# Shaping a minibinder against a rhodanese domain

Our target is a rhodanese domain-containing protein from Acidobacteriota, and the sequence here may be just one domain of it.

Target sequence: MSLIKSSTMCALLWITMVMTARSVLSQATSEAPKPPEFERITAEELKAKIARNEPVTILDVRSGDVYSRSDSKIRGAMFVRYRRLESRLAVPPLKDLPRSAEVVTYCSCPDEATSGRAAQVLLAAGFKRVRALKGGWLAWLDAGGQVEFKPRGQD

Starting binder, a 68-residue minibinder: SDELRRQIRRIIRLELQYLIAMIREYIEEKLEHEEEPDPEKIRKTIAKMIRHGLKILIQKIQNLIAAN

Computed backbone of the complex, before any changes:
């Protein structure tokens, strides 16, 4: 039996295995769930909704360090640090929040990076009306939005 | 007065500590979640955060002086 036949079969099997692995990896990568896109709300829009007494749930997703050093938050906001958001969704009060409820997330980042990821977590959990506050905490202060004072040093 | 000076120093310390914490968290956010952070965008954002933090600090000091 020729060495050519044995070597050719091994090469074909190796090529097939490599091509199959590439196809599976490509399919898995292209089939991986993408984070949902999220929308933004301006500080002026949020002020107007609050002024009209429209029901809105405001989540403060600042880090524990930043939150504890701040003396204030958006009026009526609930603190849920971003790294605990998924686990907090499994327990009251967030577990019981209707998925049709309007939710606004905010953080310190002026580009909504952390609050945007929080919005994506909420959208993936089935919330239908989620927006991140454009410009974050600093944009709220610049717009003269109502604040609630809190003690420093708590996290 | 000595009490006013002590209150001003406290406000400066607390507001600067807060501003530093926000900037640190922003930088960590960009380094953790961006493959190629844009240094120019980060610099402009940090400058905006500093300007805003100083505006708040000045307002708190002015309010304290006006109350005394």
């Amino acid at each position: 039996m020729s060495l050519i036949k044995s070597s050719t079969m091994c090469a074909l099997l190796w090529i097939t295995m490599v091509m199959t692995a590439r196809s599976v990896l490509s399919q898995a990568t292209s089939e991986a769930p993408k984070p949902p896109e999220f929308e933004r709300i301006t500080a002026e829009e949020l002020k107007a909704k609050i002024a009209r007494n429209e029901p809105v749930t405001i989540l403060d997703v600042r880090s524990g360090d930043v939150y504890s050093r701040s003396d204030s938050k958006i009026r009526g906001a609930m603190f849920v640090r971003y790294r605990r958001l998924e686990s907090r969704l499994a327990v009251p009060p967030l577990k019981d929040l209707p998925r049709s409820a309007e939710v606004v997330t905010y953080c310190s980042c002026p580009d909504e990076a952390t609050s945007g990821r929080a919005a994506q977590v909420l959208l993936a959990a089935g919330f239908k009306r989620v927006r991140a506050l454009k410009g974050g905490w600093l944009a709220w202060l610049d717009a003269g939005g109502q604040v609630e004072f809190k003690p420093r040093g708590q996290d | 007065s000595d009490e006013l000076r002590r209150q001003i120093r406290r406000i400066i310390r607390l507001e600067l500590q807060y501003l530093i914490a926000m900037i640190r968290e922003y930088i960590e956010e960009k380094l953790e979640h961006e493959e190629e952070p844009d240094p120019e965008k980060i610099r402009k954002t940090i400058a905006k955060m500093i300007r805003h933090g100083l505006k708040i600090l000045i307002q708190k000091i002015q309010n304290l002086i006006a109350a005394n």

The site combines helices and loops. The binder's first helix lies along target Ser63, Val66 and Arg69 and reaches toward Arg117, while its second faces target Pro110, Leu138 and Asp142. Every complex here is a model, and every binding outcome is a prediction drawn from it, with nothing measured. Each candidate makes its changes on the binder that is the running best.

## 1. Position 22

We begin in the first helix with methionine 22 to glutamine, which is expected to help. Glutamine keeps methionine's packing against target Val66 and Ser108 and gives up Leu138. A polar side chain may suit this partly polar spot, though no new bond explains the gain. This becomes the running best.

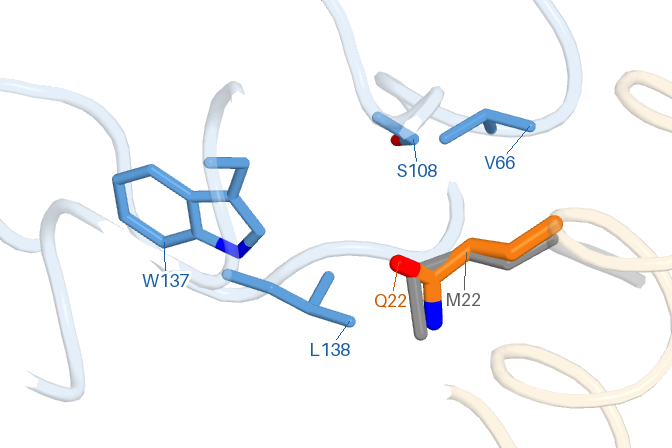
Methionine 22 to glutamine near target Val66, Ser108 and Leu138, with the old side chain gray, the new one orange and target residues blue. Here and below, any dashes link polar atoms that lie close in one sampled model; the text goes by what most predictions agree on, which may be fewer bonds.

## 2. Positions 21, 29 and 33

Alanine 21 to leucine, glutamate 29 to aspartate and histidine 33 to glycine are together predicted to be severely damaging. Binder Glu29 and His33 both engaged target Arg117, and glycine tends to weaken a helix. The model cannot place this binder reliably, so the cause stays open.

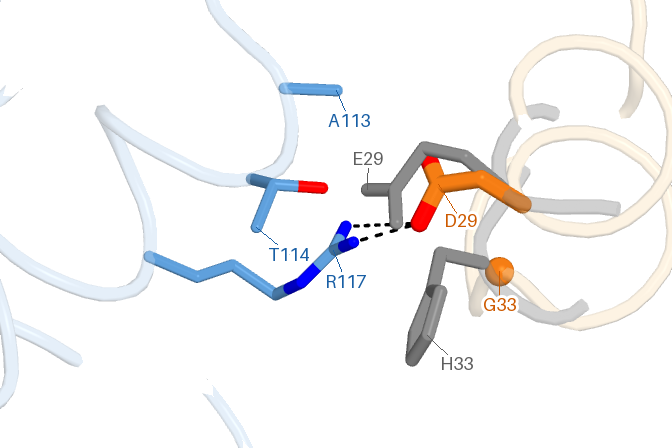
Glutamate 29 to aspartate and histidine 33 to glycine, with target Ala113, Thr114 and Arg117.

## 3. Position 17

Glutamine 17 to tryptophan is predicted to be tolerated, with no real gain. Glutamine only grazed target Arg69, whereas tryptophan packs against it and adds a backbone hydrogen bond. Binder Gln22 loses target Ser108, perhaps offsetting that. We keep the running best.

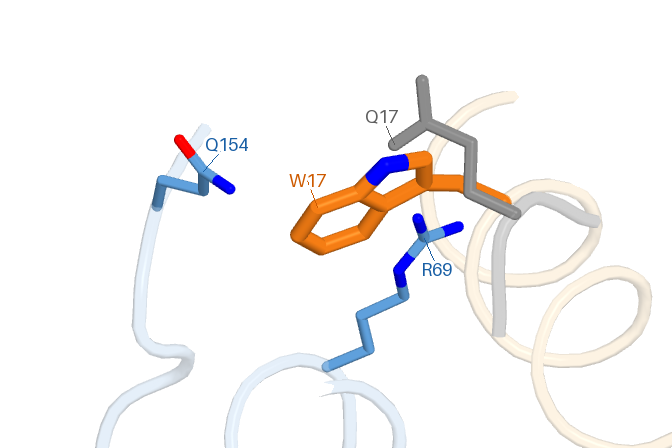
Glutamine 17 to tryptophan, with target Arg69 and Gln154.

## 4. Positions 22, 25 and 33

Next come glutamine 22 to arginine, glutamate 25 to leucine and histidine 33 to alanine, a set expected to hurt badly. No dependable complex emerges. Leucine could not make Glu25's hydrogen bonds to target Ser63, and arginine might crowd target Val66, but we cannot separate these possibilities.

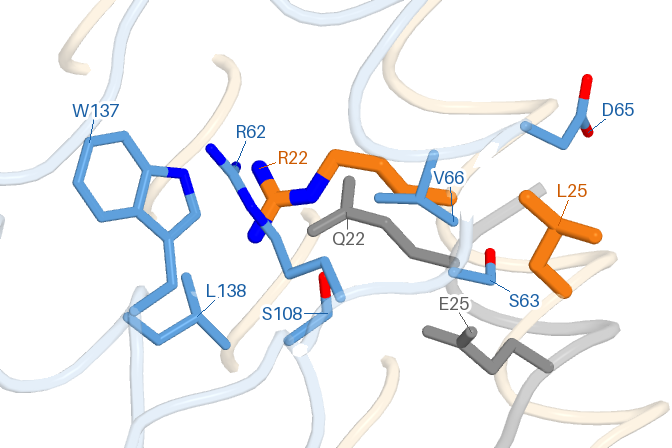
Glutamate 25 to leucine and glutamine 22 to arginine, with target Ser63, Val66 and Ser108.

## 5. Positions 18, 29 and 60

For tyrosine 18 to arginine, glutamate 29 to valine and lysine 60 to arginine, the prediction is heavy damage. Position 18 loses hydrogen bonds to target Arg62 and Trp137, and position 29 its bonds to Thr114 and Arg117. Position 60, in the second helix, keeps its contacts. One suspect is the positive charge now placed against target Arg69.

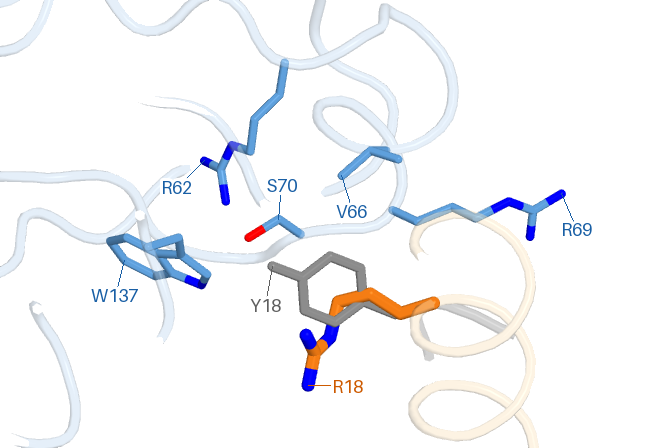
Tyrosine 18 to arginine, with target Arg62, Arg69, Ser70 and Trp137.

## 6. Position 21

Alanine 21 to valine is expected to hurt greatly. Alanine just brushed target Asp65, Val66 and Arg69, and valine presses against them. Meanwhile, binder Glu25 loses part of its hold on target Ser63 and nears the like-charged Asp65. The extra bulk probably disturbs how the helix sits.

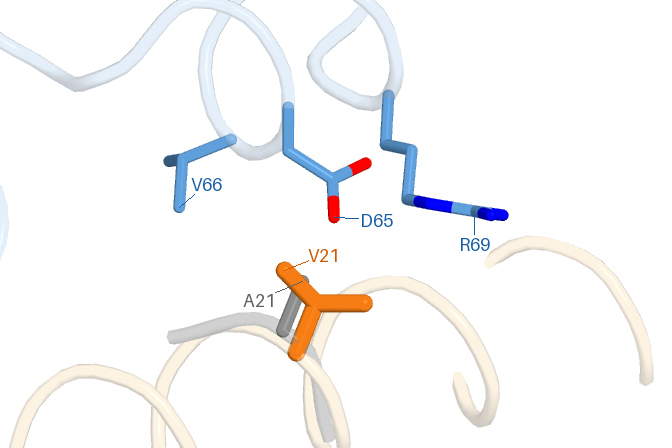
Alanine 21 to valine, with target Asp65, Val66 and Arg69.

## 7. Positions 14, 18, 26 and 60

This candidate combines leucine 14 to isoleucine, tyrosine 18 to arginine, tyrosine 26 to histidine and lysine 60 to alanine, and is predicted to be very damaging. Its placement is too uncertain to read contacts. Alanine cannot replace Lys60's salt bridge to target Asp71, and binder Arg18 appears again, but neither is tested alone.

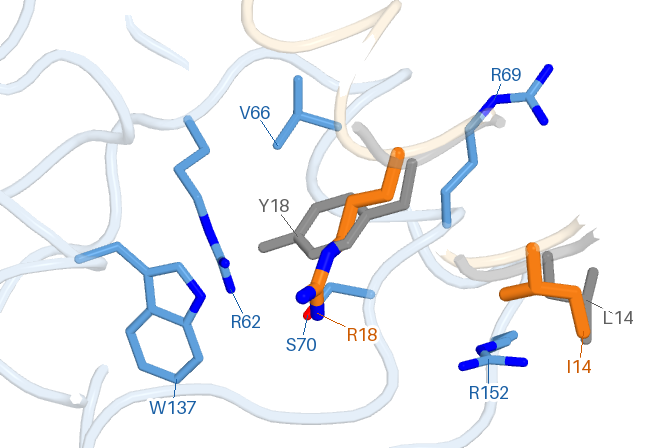
Tyrosine 18 to arginine and leucine 14 to isoleucine, with target Arg69, Trp137 and Arg152.

## 8. Position 18

Tyrosine 18 to leucine is predicted to be advantageous. Leucine still packs against target Arg69 and Ser70, without tyrosine's hydrogen bonds to Arg62 and Trp137, so those appear dispensable. A compact, uncharged side chain may simply fit better. Binder Lys55 also gains a salt bridge to target Asp142. We carry this forward.

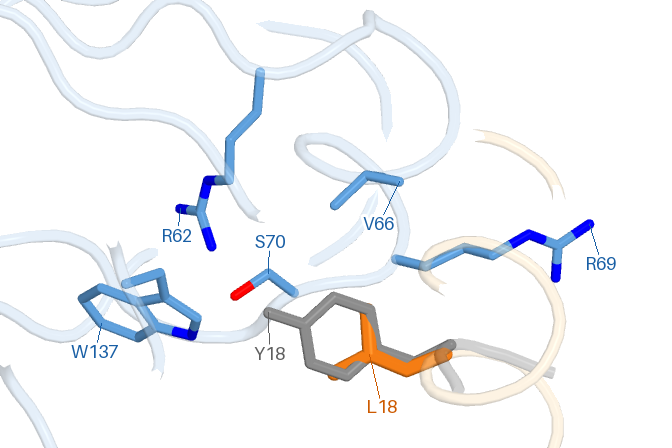
Tyrosine 18 to leucine, with target Arg62, Arg69, Ser70 and Trp137.

## 9. Position 30

Lysine 30 to phenylalanine, late in the first helix, is expected to hurt. Lysine formed a salt bridge with target Asp111, while the ring finds no lasting partner. This acidic loop residue seems to want a positive neighbor, so lysine stays.

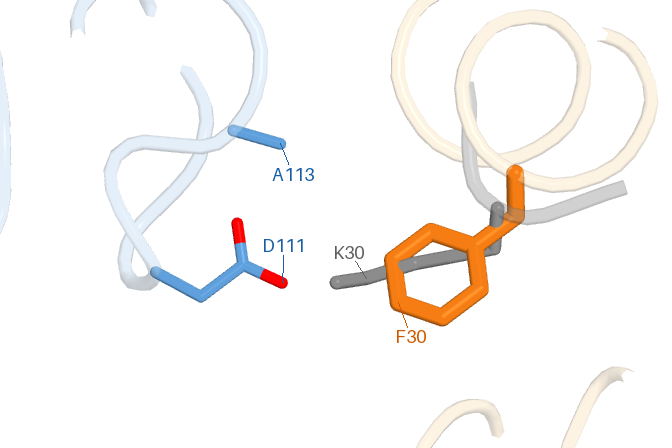
Lysine 30 to phenylalanine, with target Asp111 and Ala113.

## 10. Position 52

In the second helix, histidine 52 to leucine is predicted to make little difference. Leucine keeps the packing on target Leu138 and trades a hydrogen bond to Asp142 for simple contact. Packing may compensate for the bond, and the running best stands.

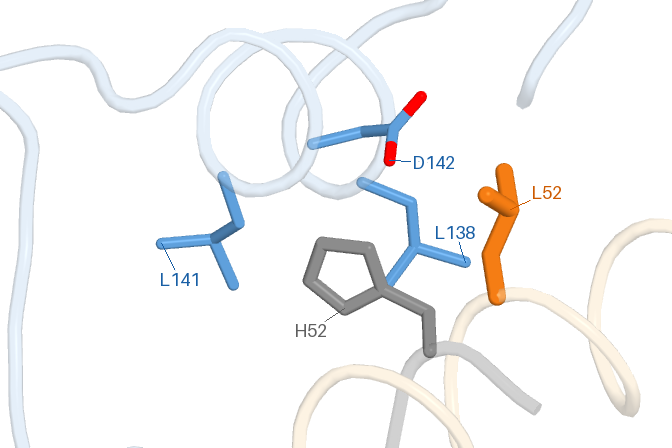
Histidine 52 to leucine, with target Leu138, Leu141 and Asp142.

## 11. Positions 14, 16 and 29

Together, leucine 14 to aspartate, leucine 16 to threonine and glutamate 29 to alanine are expected to help. Aspartate adds a salt bridge to target Arg152, where leucine only packed. Position 16 stays off the interface. Alanine gives up the bonds to target Thr114 and Arg117, while binder Glu25 gains a hydrogen bond to the target's Ser108 backbone. The new charge pair is a plausible contributor, though not isolated. All three join the running best.

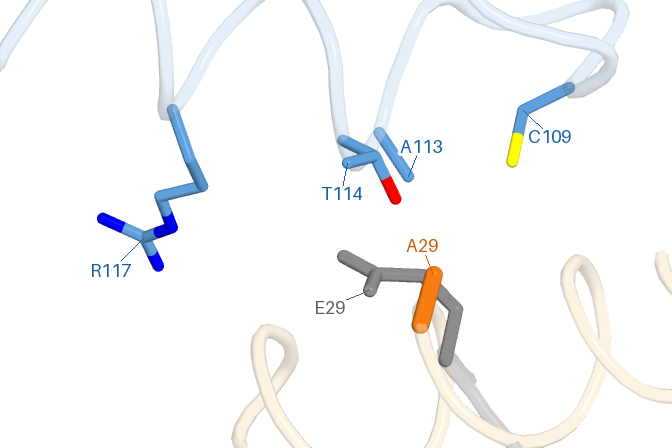
Glutamate 29 to alanine, with target Cys109, Ala113, Thr114 and Arg117.

## 12. Positions 17, 21, 29 and 52

We now take glutamine 17 to isoleucine, alanine 21 to isoleucine, alanine 29 to glutamate and histidine 52 to glutamine, a combination predicted to be damaging. Binder Glu29 regains target Arg117, but positions 17 and 52 lose hydrogen bonds. With a bulkier residue at 21, binder Glu25 again slips from target Ser63 toward Asp65, echoing valine and suggesting crowding.

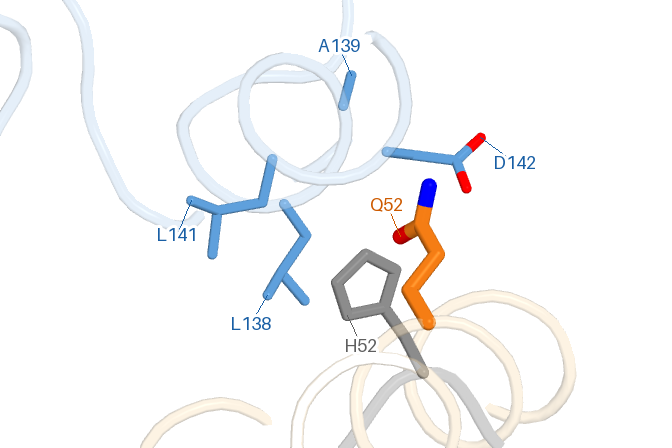
Histidine 52 to glutamine, with target Leu138, Leu141 and Asp142.

## 13. Position 17

Glutamine 17 to leucine is predicted to be tolerated, leaving things about level. The hydrogen bond to target Arg69 goes and the packing remains. As with tryptophan, the position seems permissive. Glutamine is retained.

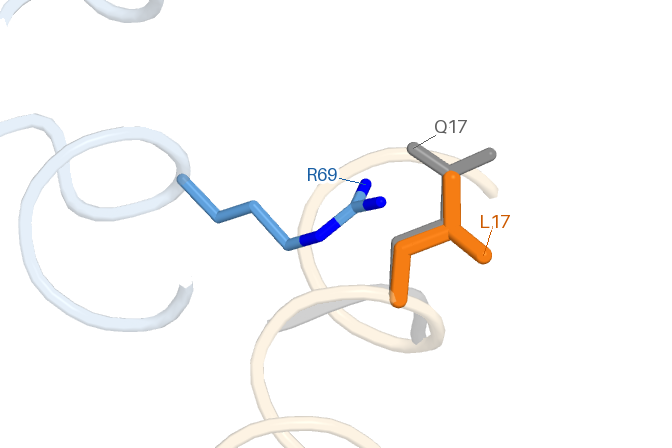
Glutamine 17 to leucine, with target Arg69.

## 14. Positions 17, 49 and 56

Glutamine 17 to glutamate, methionine 49 to proline and isoleucine 56 to arginine are jointly expected to hurt. Glutamate packs on target Arg69 without the hydrogen bond. Proline still touches target Pro110 and Leu138 but may strain the second helix. Arginine pairs with target Asp71, yet also approaches the positive Arg152. No single cause is established.

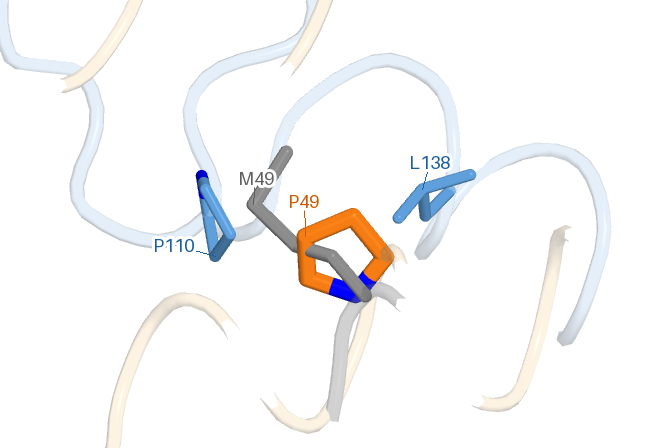
Methionine 49 to proline, with target Pro110 and Leu138.

## 15. Positions 29, 33 and 52

Alanine 29 to glutamine, histidine 33 to glutamine and histidine 52 to tyrosine are predicted to be damaging as a group. Binder Gln29 reaches target Thr114, and Gln33 bonds to the Ala113 backbone but loses Tyr82. Binder Tyr52 lacks histidine's hydrogen bonds to target Leu138 and Asp142. Since leucine was tolerated at 52, lost bonds there are unlikely to be the whole explanation.

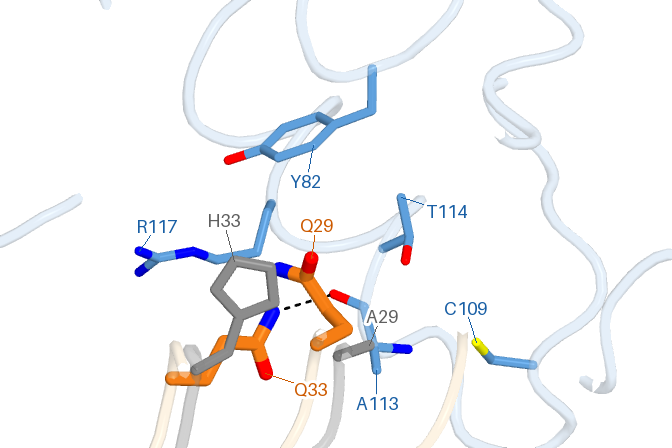
Histidine 33 to glutamine and alanine 29 to glutamine, with target Tyr82, Ala113, Thr114 and Arg117.

## 16. Positions 25, 33, 34 and 48

Glutamate 25 to aspartate, histidine 33 to phenylalanine, glutamate 34 to aspartate and lysine 48 to tyrosine are together predicted to be advantageous. Binder Asp25 keeps a hydrogen bond to target Ser63 but lets go of Ser108. Phe33 extends histidine's packing on target Tyr82 and Arg117 to Ala113. In the binder's loop, Asp34 no longer sits near the like-charged target Asp111. Where lysine had no steady contact, Tyr48 packs on target Pro110 and Leu138 and hydrogen-bonds to Asp142. Broader packing and less repulsion may both contribute, and we keep the whole set.

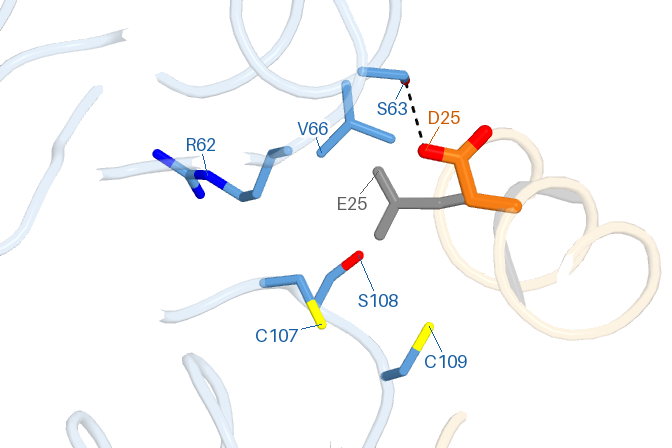
Glutamate 25 to aspartate, with target Ser63, Val66 and Ser108.

## What this target wants

The best design overall carries the changes from candidates 1, 8, 11 and 16. It is predicted to bind far better than the start, with a confidently modeled interface.

Final sequence: SDELRRQIRRIIRDETQLLIAQIRDYIEAKLEFDEEPDPEKIRKTIAYMIRHGLKILIQKIQNLIAAN

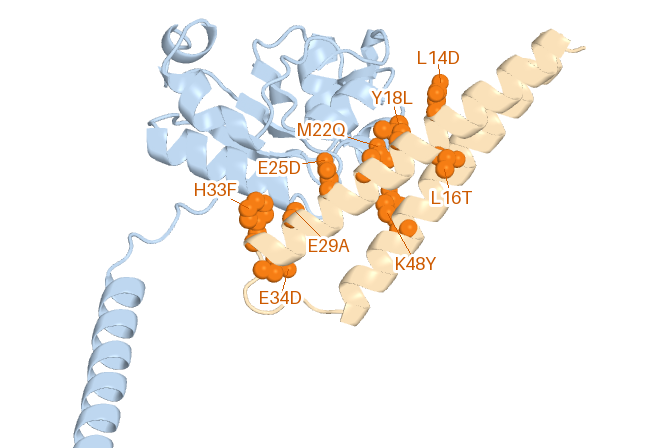
The final complex, with the target pale blue, the binder pale orange and side chains that differ from the start as orange spheres.

On the binder's first helix, the predictions favor leucine at 18 against target Arg69 and Ser70, tiny alanine at 21, glutamine at 22 against Val66 and Ser108, and a hydrogen-bond acceptor at 25 for Ser63. Opposite charges surround this patch: binder Asp14 and Glu15 meet target Arg152, Arg24 meets Asp65, Lys30 meets Asp111, Lys55 meets Asp142 and Lys60 meets Asp71. Of these, only Lys30 is tested alone.

Aromatic rings at 33 and 48 are favored as part of a group, covering target Tyr82 and Arg117, and Pro110 and Leu138, respectively. Position 17 accepts varied side chains, 29 can be small, and 52 takes histidine or leucine.

The predictions argue against bulk at 21 and losing the positive charge at 30, and more tentatively against arginine at 18 and glycine or proline within the helices. Here, how a side chain fits appears to matter more than how many contacts it makes.